# Reshaping an antibody against ribosome-binding factor A

Our target was ribosome-binding factor A from the Patescibacteria group: MKGDRLIKLNKELQKAFGAFVERESNKESLITVTRCDISPDLKNVIVFISVFPEDKEDSVIKFLERRKWDAREYIKSRITTRVIPFVDFQIDYGDKNRRHIDSLLKKENL

Our starting antibody Fv, with its heavy (H:) and light (L:) chains each numbered sequentially, was: VH: EVQLVESGGGLVKPGGSLKLSCTASGFTFSISQMSWVRQTPEKRLEWVAFINDNGRLKYYPDTVKGRFTISRDNAENTLYLQMSSLKSEDTAIYYCAREDKPSEYYWGLGTTLTVSS VL: DIQMTQSPSSLSASLGGRVTITCKASQDVRDYLAWYQHKPGKGPRLLIHYASKLAPGIPSRFSGSGSGRDYSFSISNLEPEDVATYYCLQTYGDESFGAGTKLELK

Predicted structure:
Amino acid sequence: MKGDRLIKLNKELQKAFGAFVERESNKESLITVTRCDISPDLKNVIVFISVFPEDKEDSVIKFLERRKWDAREYIKSRITTRVIPFVDFQIDYGDKNRRHIDSLLKKENL
Amino acid sequence: EVQLVESGGGLVKPGGSLKLSCTASGFTFSISQMSWVRQTPEKRLEWVAFINDNGRLKYYPDTVKGRFTISRDNAENTLYLQMSSLKSEDTAIYYCAREDKPSEYYWGLGTTLTVSS
Amino acid sequence: DIQMTQSPSSLSASLGGRVTITCKASQDVRDYLAWYQHKPGKGPRLLIHYASKLAPGIPSRFSGSGSGRDYSFSISNLEPEDVATYYCLQTYGDESFGAGTKLELK
């Protein structure tokens, strides 16, 4: 089923990009690949990340965006598709918003 | 063959403005990361701007931040550098550069900016 | 900002000889280091990327090595066409170049 294959491929990509990001980490920030969103034609993938502390987000995005080619080369041997997608790194604002809301709720209730 | 052709250089007084252009051919411009790099009269090479493939991310060193703006038109295969509040230390040859891999620049021939009263 | 200290500033060597140029970074650049050749009237030419990998079409008499903060670039079997200025470039952080090494033949 086409939809199930995209879900499985996104999980493969998340695992592969997670390993790439961990390899490139400089220990000053925690970088997590939270999800991937591959296009239906398999040519492009958005790799969503979260960064701690949050004031390191811009430097991490800048670092990763300049290494898109390295990221793409890294995943070539680690995914099962014939087409290797072009990569775009973005902050996961969904995850960021959830953490912010959770922090506000805990502070207000505790 | 990859070609990067810069234009728009010239003589400008301090405090003035100038816009550089770079026309690209021989590669897929819309998926390429681009930079401007300058060579000073002392022969030093300095990076001055970066833009990612879709134009969403732009970066500058502190020496030009707030005065220089990089932009791109992917439909016209053209990179731009808008420069304002120009200083004598901005005098340089400005190169348009393609970066597909880290540290892999493919450079144009350059265009000369002279800032002098 | 990452400073690159390139040595020496100039070299003079004989045809067929070998030269070595070094670059030291103010911090670890994780092998994101390249070596460029620059001749007057031309744009810089990539020789080595990722510290040690030859760029396409570059002869194997050019080589790079090193890691962390300390990187070296060598030319063996020097030829007249090797007369140029050589630069290292790091791209781990905001891009920065070494000051350059001018190579001349004796």
């Amino acid at each position: 089923m086409k939809g199930d294959r995209l879900i499985k491929l996104n999980k493969e990509l998340q695992k592969a990009f997670g390993a790439f990001v961990e390899r490139e980490s400089n220990k000053e920030s925690l970088i997590t690949v939270t999800r991937c969103d591959i296009s239906p034609d398999l040519k492009n993938v958005i790799v969503f990340i979260s960064v701690f502390p949050e004031d390191k987000e811009d430097s991490v995005i800048k670092f990763l965006e300049r290494r898109k080619w390295d990221a793409r080369e890294y995943i070539k041997s680690r995914i099962t598709t014939r087409v290797i997608p072009f990569v775009d790194f973005q902050i996961d604002y969904g995850d960021k918003n959830r953490r912010h809301i959770d922090s506000l709720l805990k502070k207000e209730n505790l | 063959e990859v070609q990067l052709v810069e234009s728009g250089g010239g003589l400008v007084k301090p405090g003035g403005s100038l816009k550089l252009s770079c026309t690209a051919s021989g590669f897929t411009f819309s998926i390429s990361q681009m930079s401007w790099v300058r060579q000073t009269p002392e022969k030093r090479l300095e990076w001055v701007a970066f833009i990612n493939d879709n134009g969403r991310l732009k970066y500058y060193p502190d020496t030009v931040k707030g005065r220089f703006t990089i932009s791109r038109d992917n439909a016209e295969n053209t990179l731009y550098l808008q420069m304002s509040s120009l200083k004598s230390e901005d005098t340089a040859i400005y190169y348009c550069a393609r970066e597909d891999k880290p540290s892999e620049y493919y450079w144009g021939l350059g265009t000369t900016l002279t800032v002098s009263s | 900002d990452i400073q690159m200290t390139q040595s020496p500033s100039s070299l003079s060597a004989s045809l067929g000889g070998r030269v070595t140029i070094t670059c030291k970074a103010s911090q670890d650049v994780r092998d994101y280091l390249a070596w460029y050749q620059h001749k007057p009237g031309k744009g810089p030419r990539l020789l080595i990327h990722y510290a040690s990998k030859l760029a396409p079409g570059i002869p194997s008499r050019f080589s790079g090595s090193g890691s962390g903060r300390d990187y070296s670039f060598s030319i063996s079997n020097l030829e007249p066409e090797d007369v140029a200025t050589y630069y290292c470039l790091q791209t781990y952080g905001d891009e920065s170049f070494g000051a350059g090494t001018k190579l001349e033949l004796k």

Nobody measured binding here; every structure and outcome was a computed prediction.

## Design 1

We began with H:Lys101→Gly/H:Pro102→Asn/L:Tyr92→Glu/L:Gly93→His, and predicted binding was far weaker than at the start. H:Lys101 had rested against the target's Trp69, while L:Tyr92 had covered its Phe63 and made a backbone hydrogen bond to its Arg67. The mutant could not be placed reliably, so no single mutation could be blamed.

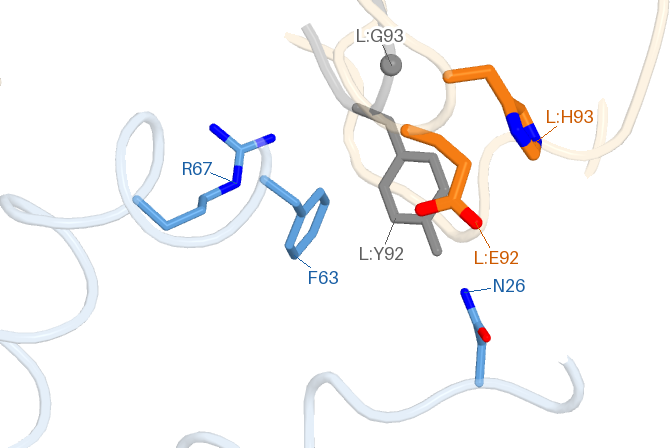
L:Tyr92→Glu/L:Gly93→His beside Asn26, Phe63 and Arg67, with old side chains gray, new ones orange and target residues blue. Throughout, dashed lines are the polar contacts of just the one model drawn; the text follows the consensus of the predictions, so the two can differ.

## Design 2

With H:Phe50→Tyr/H:Asn54→Asp/H:Arg56→Thr/L:Tyr32→Phe, the modelled interface deteriorated sharply. Threonine could not reproduce the salt bridges from H:Arg56 to the target's Glu65 and Asp88, and phenylalanine lacked the hydroxyl of L:Tyr32, which had hydrogen-bonded to Glu24. Either loss may have mattered, but no dependable complex emerged.

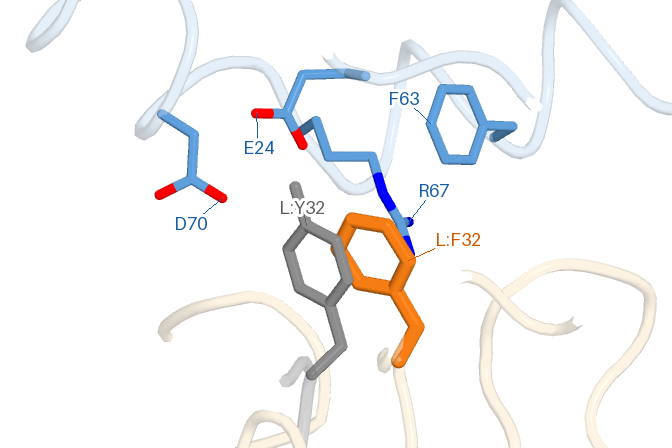
L:Tyr32→Phe among target Glu24, Phe63, Arg67 and Asp70.

## Design 3

H:Lys101→Pro alone left predicted binding about the same, and the start remained the incumbent, our best so far. Proline still lay against Trp69, suggesting that this contact needed hydrocarbon surface more than charge.

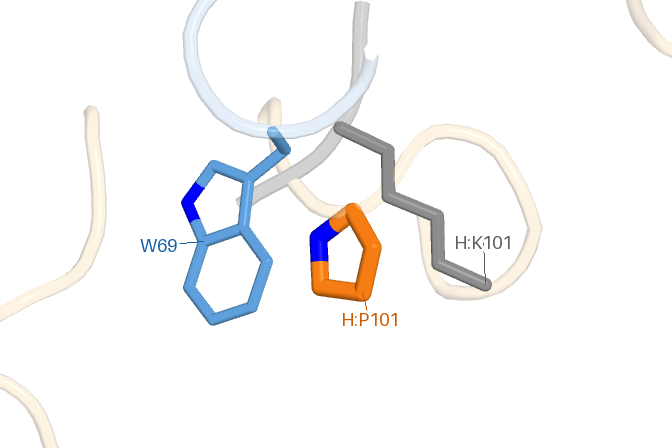
H:Lys101→Pro beside target Trp69.

## Design 4

Next door came H:Asp100→Tyr, and the modelled interface improved. Aspartate had only grazed Trp69, whereas tyrosine settled against it. An aromatic ring plausibly suited that broad indole better than a small, hydrated carboxylate. This became the incumbent.

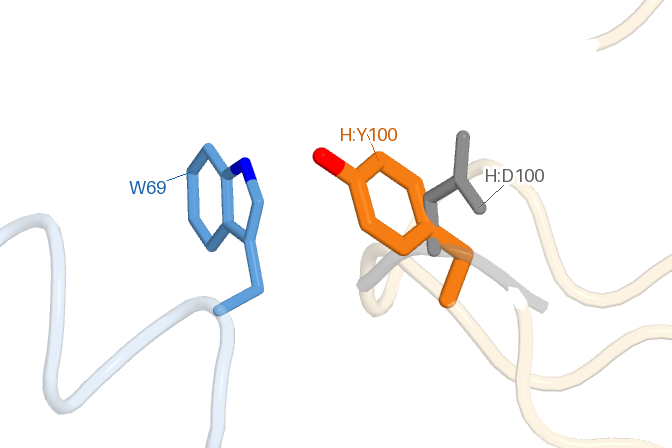
H:Asp100→Tyr next to target Trp69.

## Design 5

The design with H:Asp53→Arg/H:Leu57→Lys/H:Glu99→Ala/L:Gly93→Asp was expected to be a stronger binder, and all four mutations were kept. Let us follow the charges. H:Asp53 had paired with Lys68 but sat near the like-charged Glu65; arginine instead bridged to Asp88 and hydrogen-bonded to Asn44. L:Asp93 added a salt bridge to Lys62, and H:Lys57 stayed against Glu65.

There were costs: H:Ala99 gave up a bridge to Arg66, and H:Arg56 let go of Asp88, Phe89 and Gln90. Better charge matching probably outweighed them, though the credit belonged to the whole set.

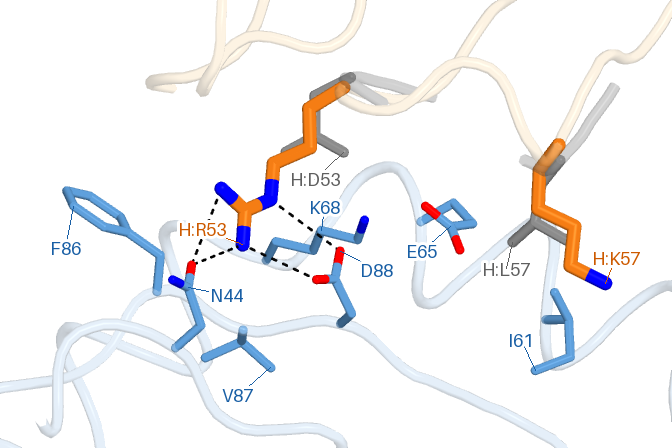
H:Asp53→Arg/H:Leu57→Lys with target Asn44, Ile61, Glu65, Lys68 and Asp88.

## Design 6

After H:Phe50→Tyr/H:Tyr100→His, predicted binding was much weaker than the incumbent's. H:Tyr50 gained a hydrogen bond to Glu65, but H:Asn52 lost its own, and L:Asp93 parted from Lys62. Meanwhile, the smaller histidine merely brushed Trp69, where tyrosine had leaned on both Lys68 and Trp69. The new polar contacts apparently did not compensate.

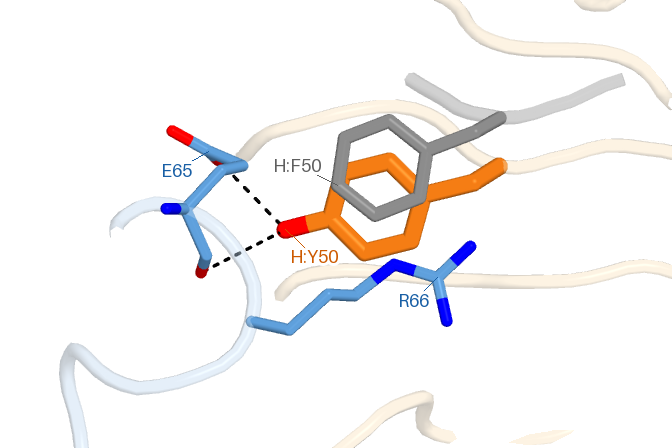
H:Phe50→Tyr beside target Glu65 and Arg66.

## Design 7

H:Ile31→Val made no appreciable difference to predicted binding and was not kept. Valine still reached the target's Phe86, so isoleucine's extra carbon seemed dispensable.

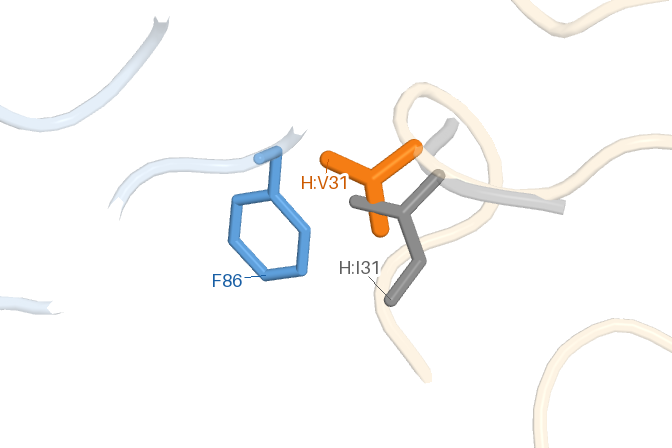
H:Ile31→Val next to target Phe86.

## Design 8

Then came H:Gln33→Tyr/H:Arg53→His/H:Tyr100→Val/L:Arg30→Asn, and the modelled interface deteriorated badly. These mutations replaced the arginine holding Asn44 and Asp88, the ring covering Lys68 and Trp69, and the arginine bonded to the backbone of Arg23 and Glu24. Without a trustworthy pose, we could not separate their effects.

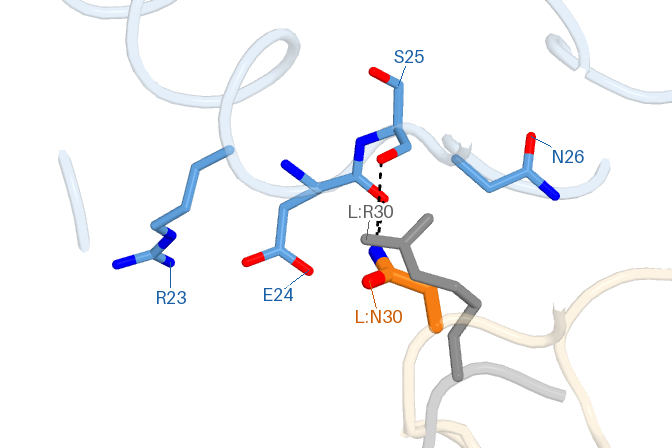
L:Arg30→Asn alongside target Arg23 through Asn26.

## Design 9

H:Gln33→Pro/H:Tyr105→Arg gave stronger predicted binding and a new incumbent. The contacts did not explain why. Glutamine had skimmed Glu65 and Arg66, proline skimmed only Glu65, and neither residue at H:105 steadily touched the target. Proline may have stiffened its loop, but either mutation could have contributed.

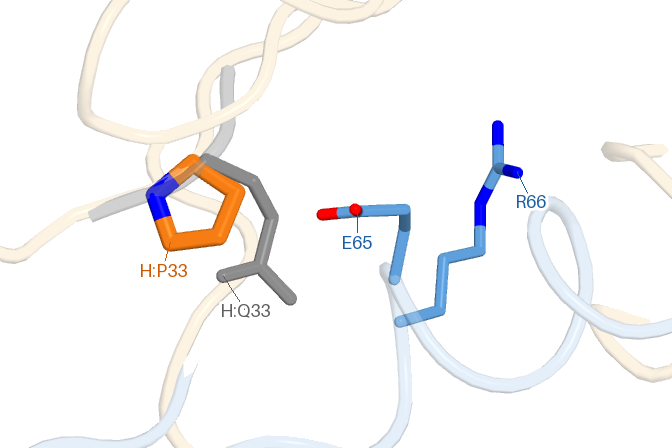
H:Gln33→Pro near target Glu65 and Arg66.

## Design 10

With H:Lys101→Pro/L:Thr91→Tyr, the antibody was expected to be a far weaker binder. Both positions kept their contacts, with Trp69 and Arg67 respectively, yet H:Asn52 lost Glu65 and L:Asp93 lost its bridge to Lys62. Because the proline had been tolerated earlier, albeit in another background, the bulky tyrosine was the likelier disturbance.

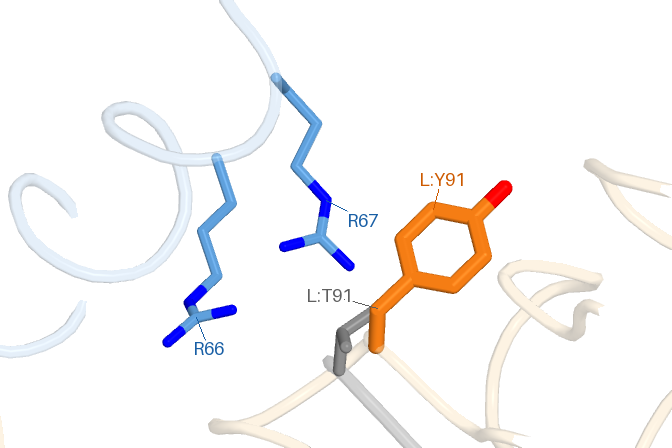
L:Thr91→Tyr beside target Arg66 and Arg67.

## Design 11

Predicted binding fell steeply with H:Arg53→Ile/H:Tyr100→Leu. Isoleucine, lacking a polar group, abandoned Asn44 and Asp88. Leucine still met Trp69 but no longer Lys68. Hydrophobic bulk alone seemed a poor substitute for this pair.

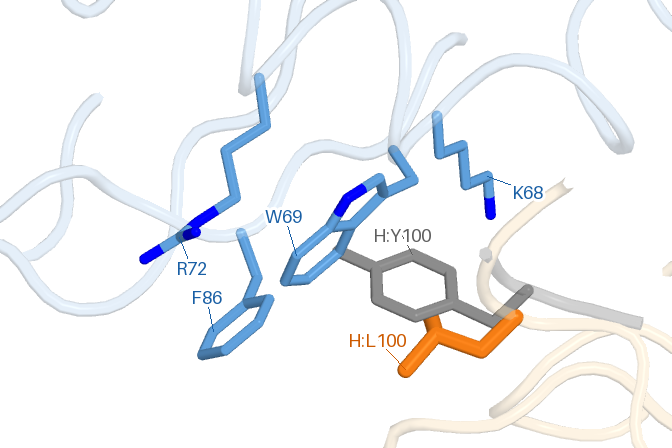
H:Tyr100→Leu among target Lys68, Trp69, Arg72 and Phe86.

## Design 12

H:Pro33→Val weakened predicted binding. Both residues made only glancing contact with Glu65, so the contacts offered no explanation. The result did fit the idea that proline helped by shaping the loop.

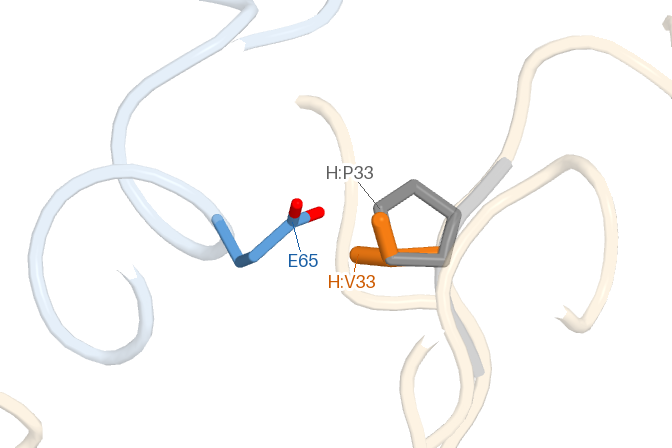
H:Pro33→Val near target Glu65.

## Design 13

Under H:Ile31→Tyr/H:Tyr100→Phe, the modelled interface deteriorated. H:Tyr31 remained against Phe86, while H:Phe100 kept Trp69 but exchanged Lys68 for Phe86. The missing hydroxyl may have let that ring shift, or the larger residue at H:31 may have crowded the patch.

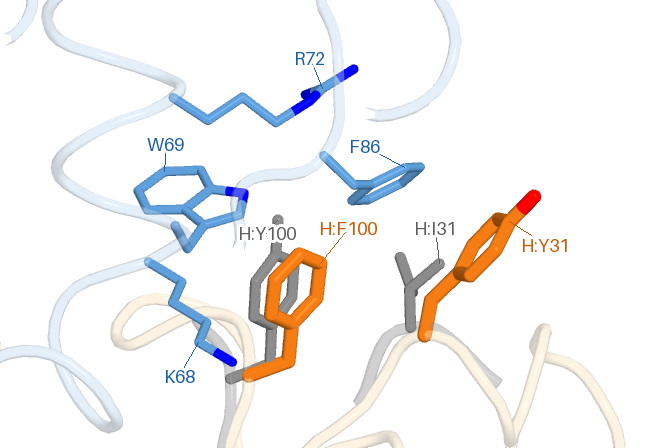
H:Ile31→Tyr/H:Tyr100→Phe with target Lys68, Trp69, Arg72 and Phe86.

## Design 14

H:Pro33→Tyr/H:Tyr100→Pro/L:Arg30→Asn/L:Thr91→Tyr produced what was expected to be a much weaker binder. The ring that had covered Lys68 and Trp69 was gone, as was the arginine bonded to the Arg23 backbone, while two compact residues became large ones. No convincing arrangement remained to show which mattered most.

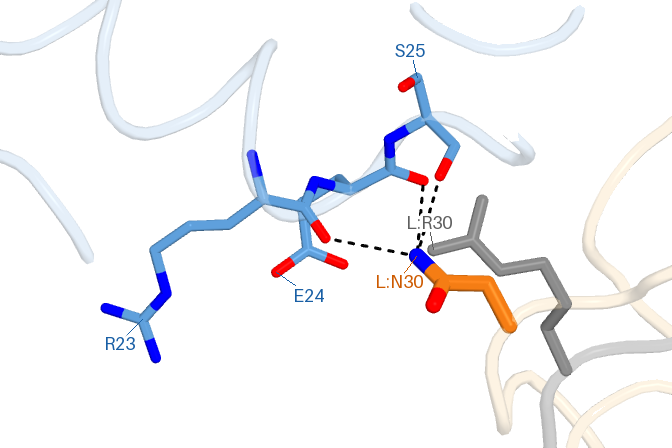
L:Arg30→Asn beside target Arg23, Glu24 and Ser25.

## Design 15

For H:Asn52→Arg/L:Arg30→Asn, predicted binding was far weaker, with no reliable pose. You might expect arginine to suit Glu65, but H:Asn52 had already nestled against it and hydrogen-bonded to it, perhaps leaving little room. Replacing L:Arg30, the partner of the Arg23 backbone, could equally have been responsible.

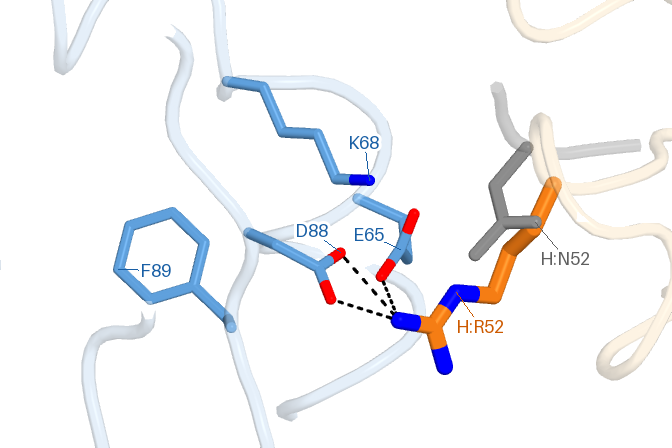
H:Asn52→Arg among target Glu65, Lys68, Asp88 and Phe89.

## Design 16

With H:Pro33→Tyr on its own, the modelled interface deteriorated severely. The new ring reached Lys68, but H:Tyr100 left that lysine for Phe86, and L:Asp94 no longer pressed against Lys62. The added contact seemed to come at the price of displacing a useful neighbour.

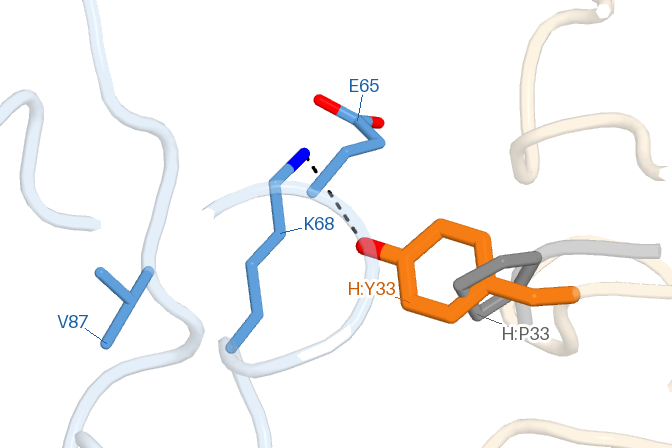
H:Pro33→Tyr near target Glu65, Lys68 and Val87.

## Design 17

H:Arg53→Lys/L:Glu95→Lys made predicted binding much weaker. Lysine at H:53 kept the charge but lacked the branched head that had engaged Asn44 and Asp88. At L:95, it put a positive charge where glutamate had paired with Arg66. Repulsion was a reasonable suspicion, although the complex was too uncertain to confirm it.

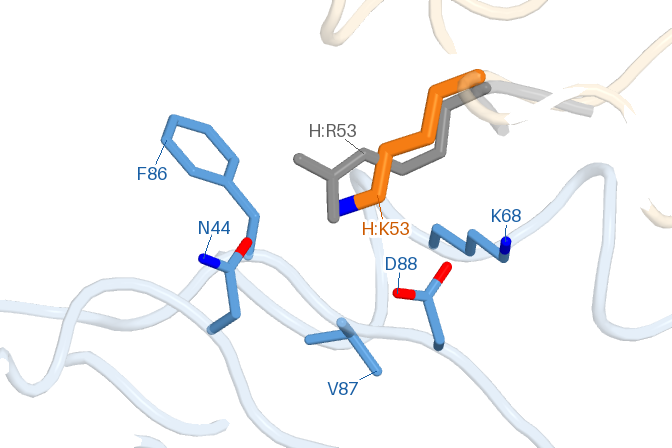
H:Arg53→Lys laid onto the incumbent's pose, with target Asn44, Lys68 and Asp88.

## What this target asked of a binder

The best overall was design 9, expected to be a far stronger binder than the start, with a confidently modelled interface. It carried H:Gln33→Pro/H:Asp53→Arg/H:Leu57→Lys/H:Glu99→Ala/H:Asp100→Tyr/H:Tyr105→Arg/L:Gly93→Asp.

Its sequence was: VH: EVQLVESGGGLVKPGGSLKLSCTASGFTFSISPMSWVRQTPEKRLEWVAFINRNGRKKYYPDTVKGRFTISRDNAENTLYLQMSSLKSEDTAIYYCARAYKPSERYWGLGTTLTVSS VL: DIQMTQSPSSLSASLGGRVTITCKASQDVRDYLAWYQHKPGKGPRLLIHYASKLAPGIPSRFSGSGSGRDYSFSISNLEPEDVATYYCLQTYDDESFGAGTKLELK

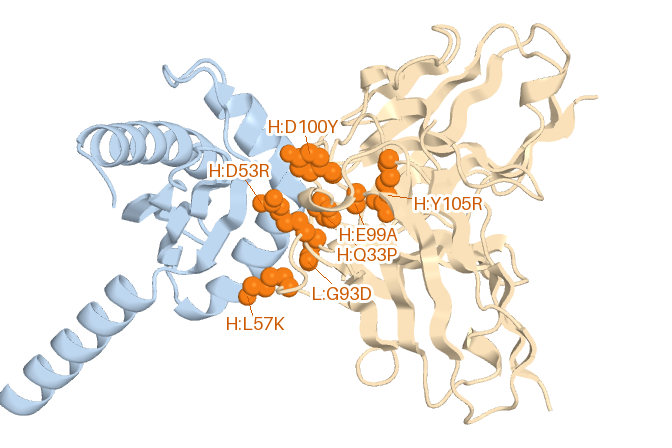
The final complex, with the target pale blue, the binder pale orange and side chains differing from the start as orange spheres.

So what should we take home? The predictions favored tyrosine at H:100 against the target's Lys68 and Trp69, the one gain traced to a single mutation. Around it, hydrocarbon surface at H:31 met Phe86, and at H:101 and H:102 met Trp69, with H:Val31 and H:Pro101 each tolerated alone. L:Tyr32 and L:Tyr92 covered Phe63.

They also favored matched polar partners, though these were only varied in combination: arginine at H:53 for Asn44 and Asp88, asparagine at H:52 for Glu65, arginine at L:30 for the Arg23 backbone, and acids at L:93 through L:95 facing Lys62 and Arg66.

They preferred proline at H:33 to valine and especially tyrosine. Less certainly, they argued against bulk at L:91, positive charge at L:95, and new contacts bought by dislodging established ones.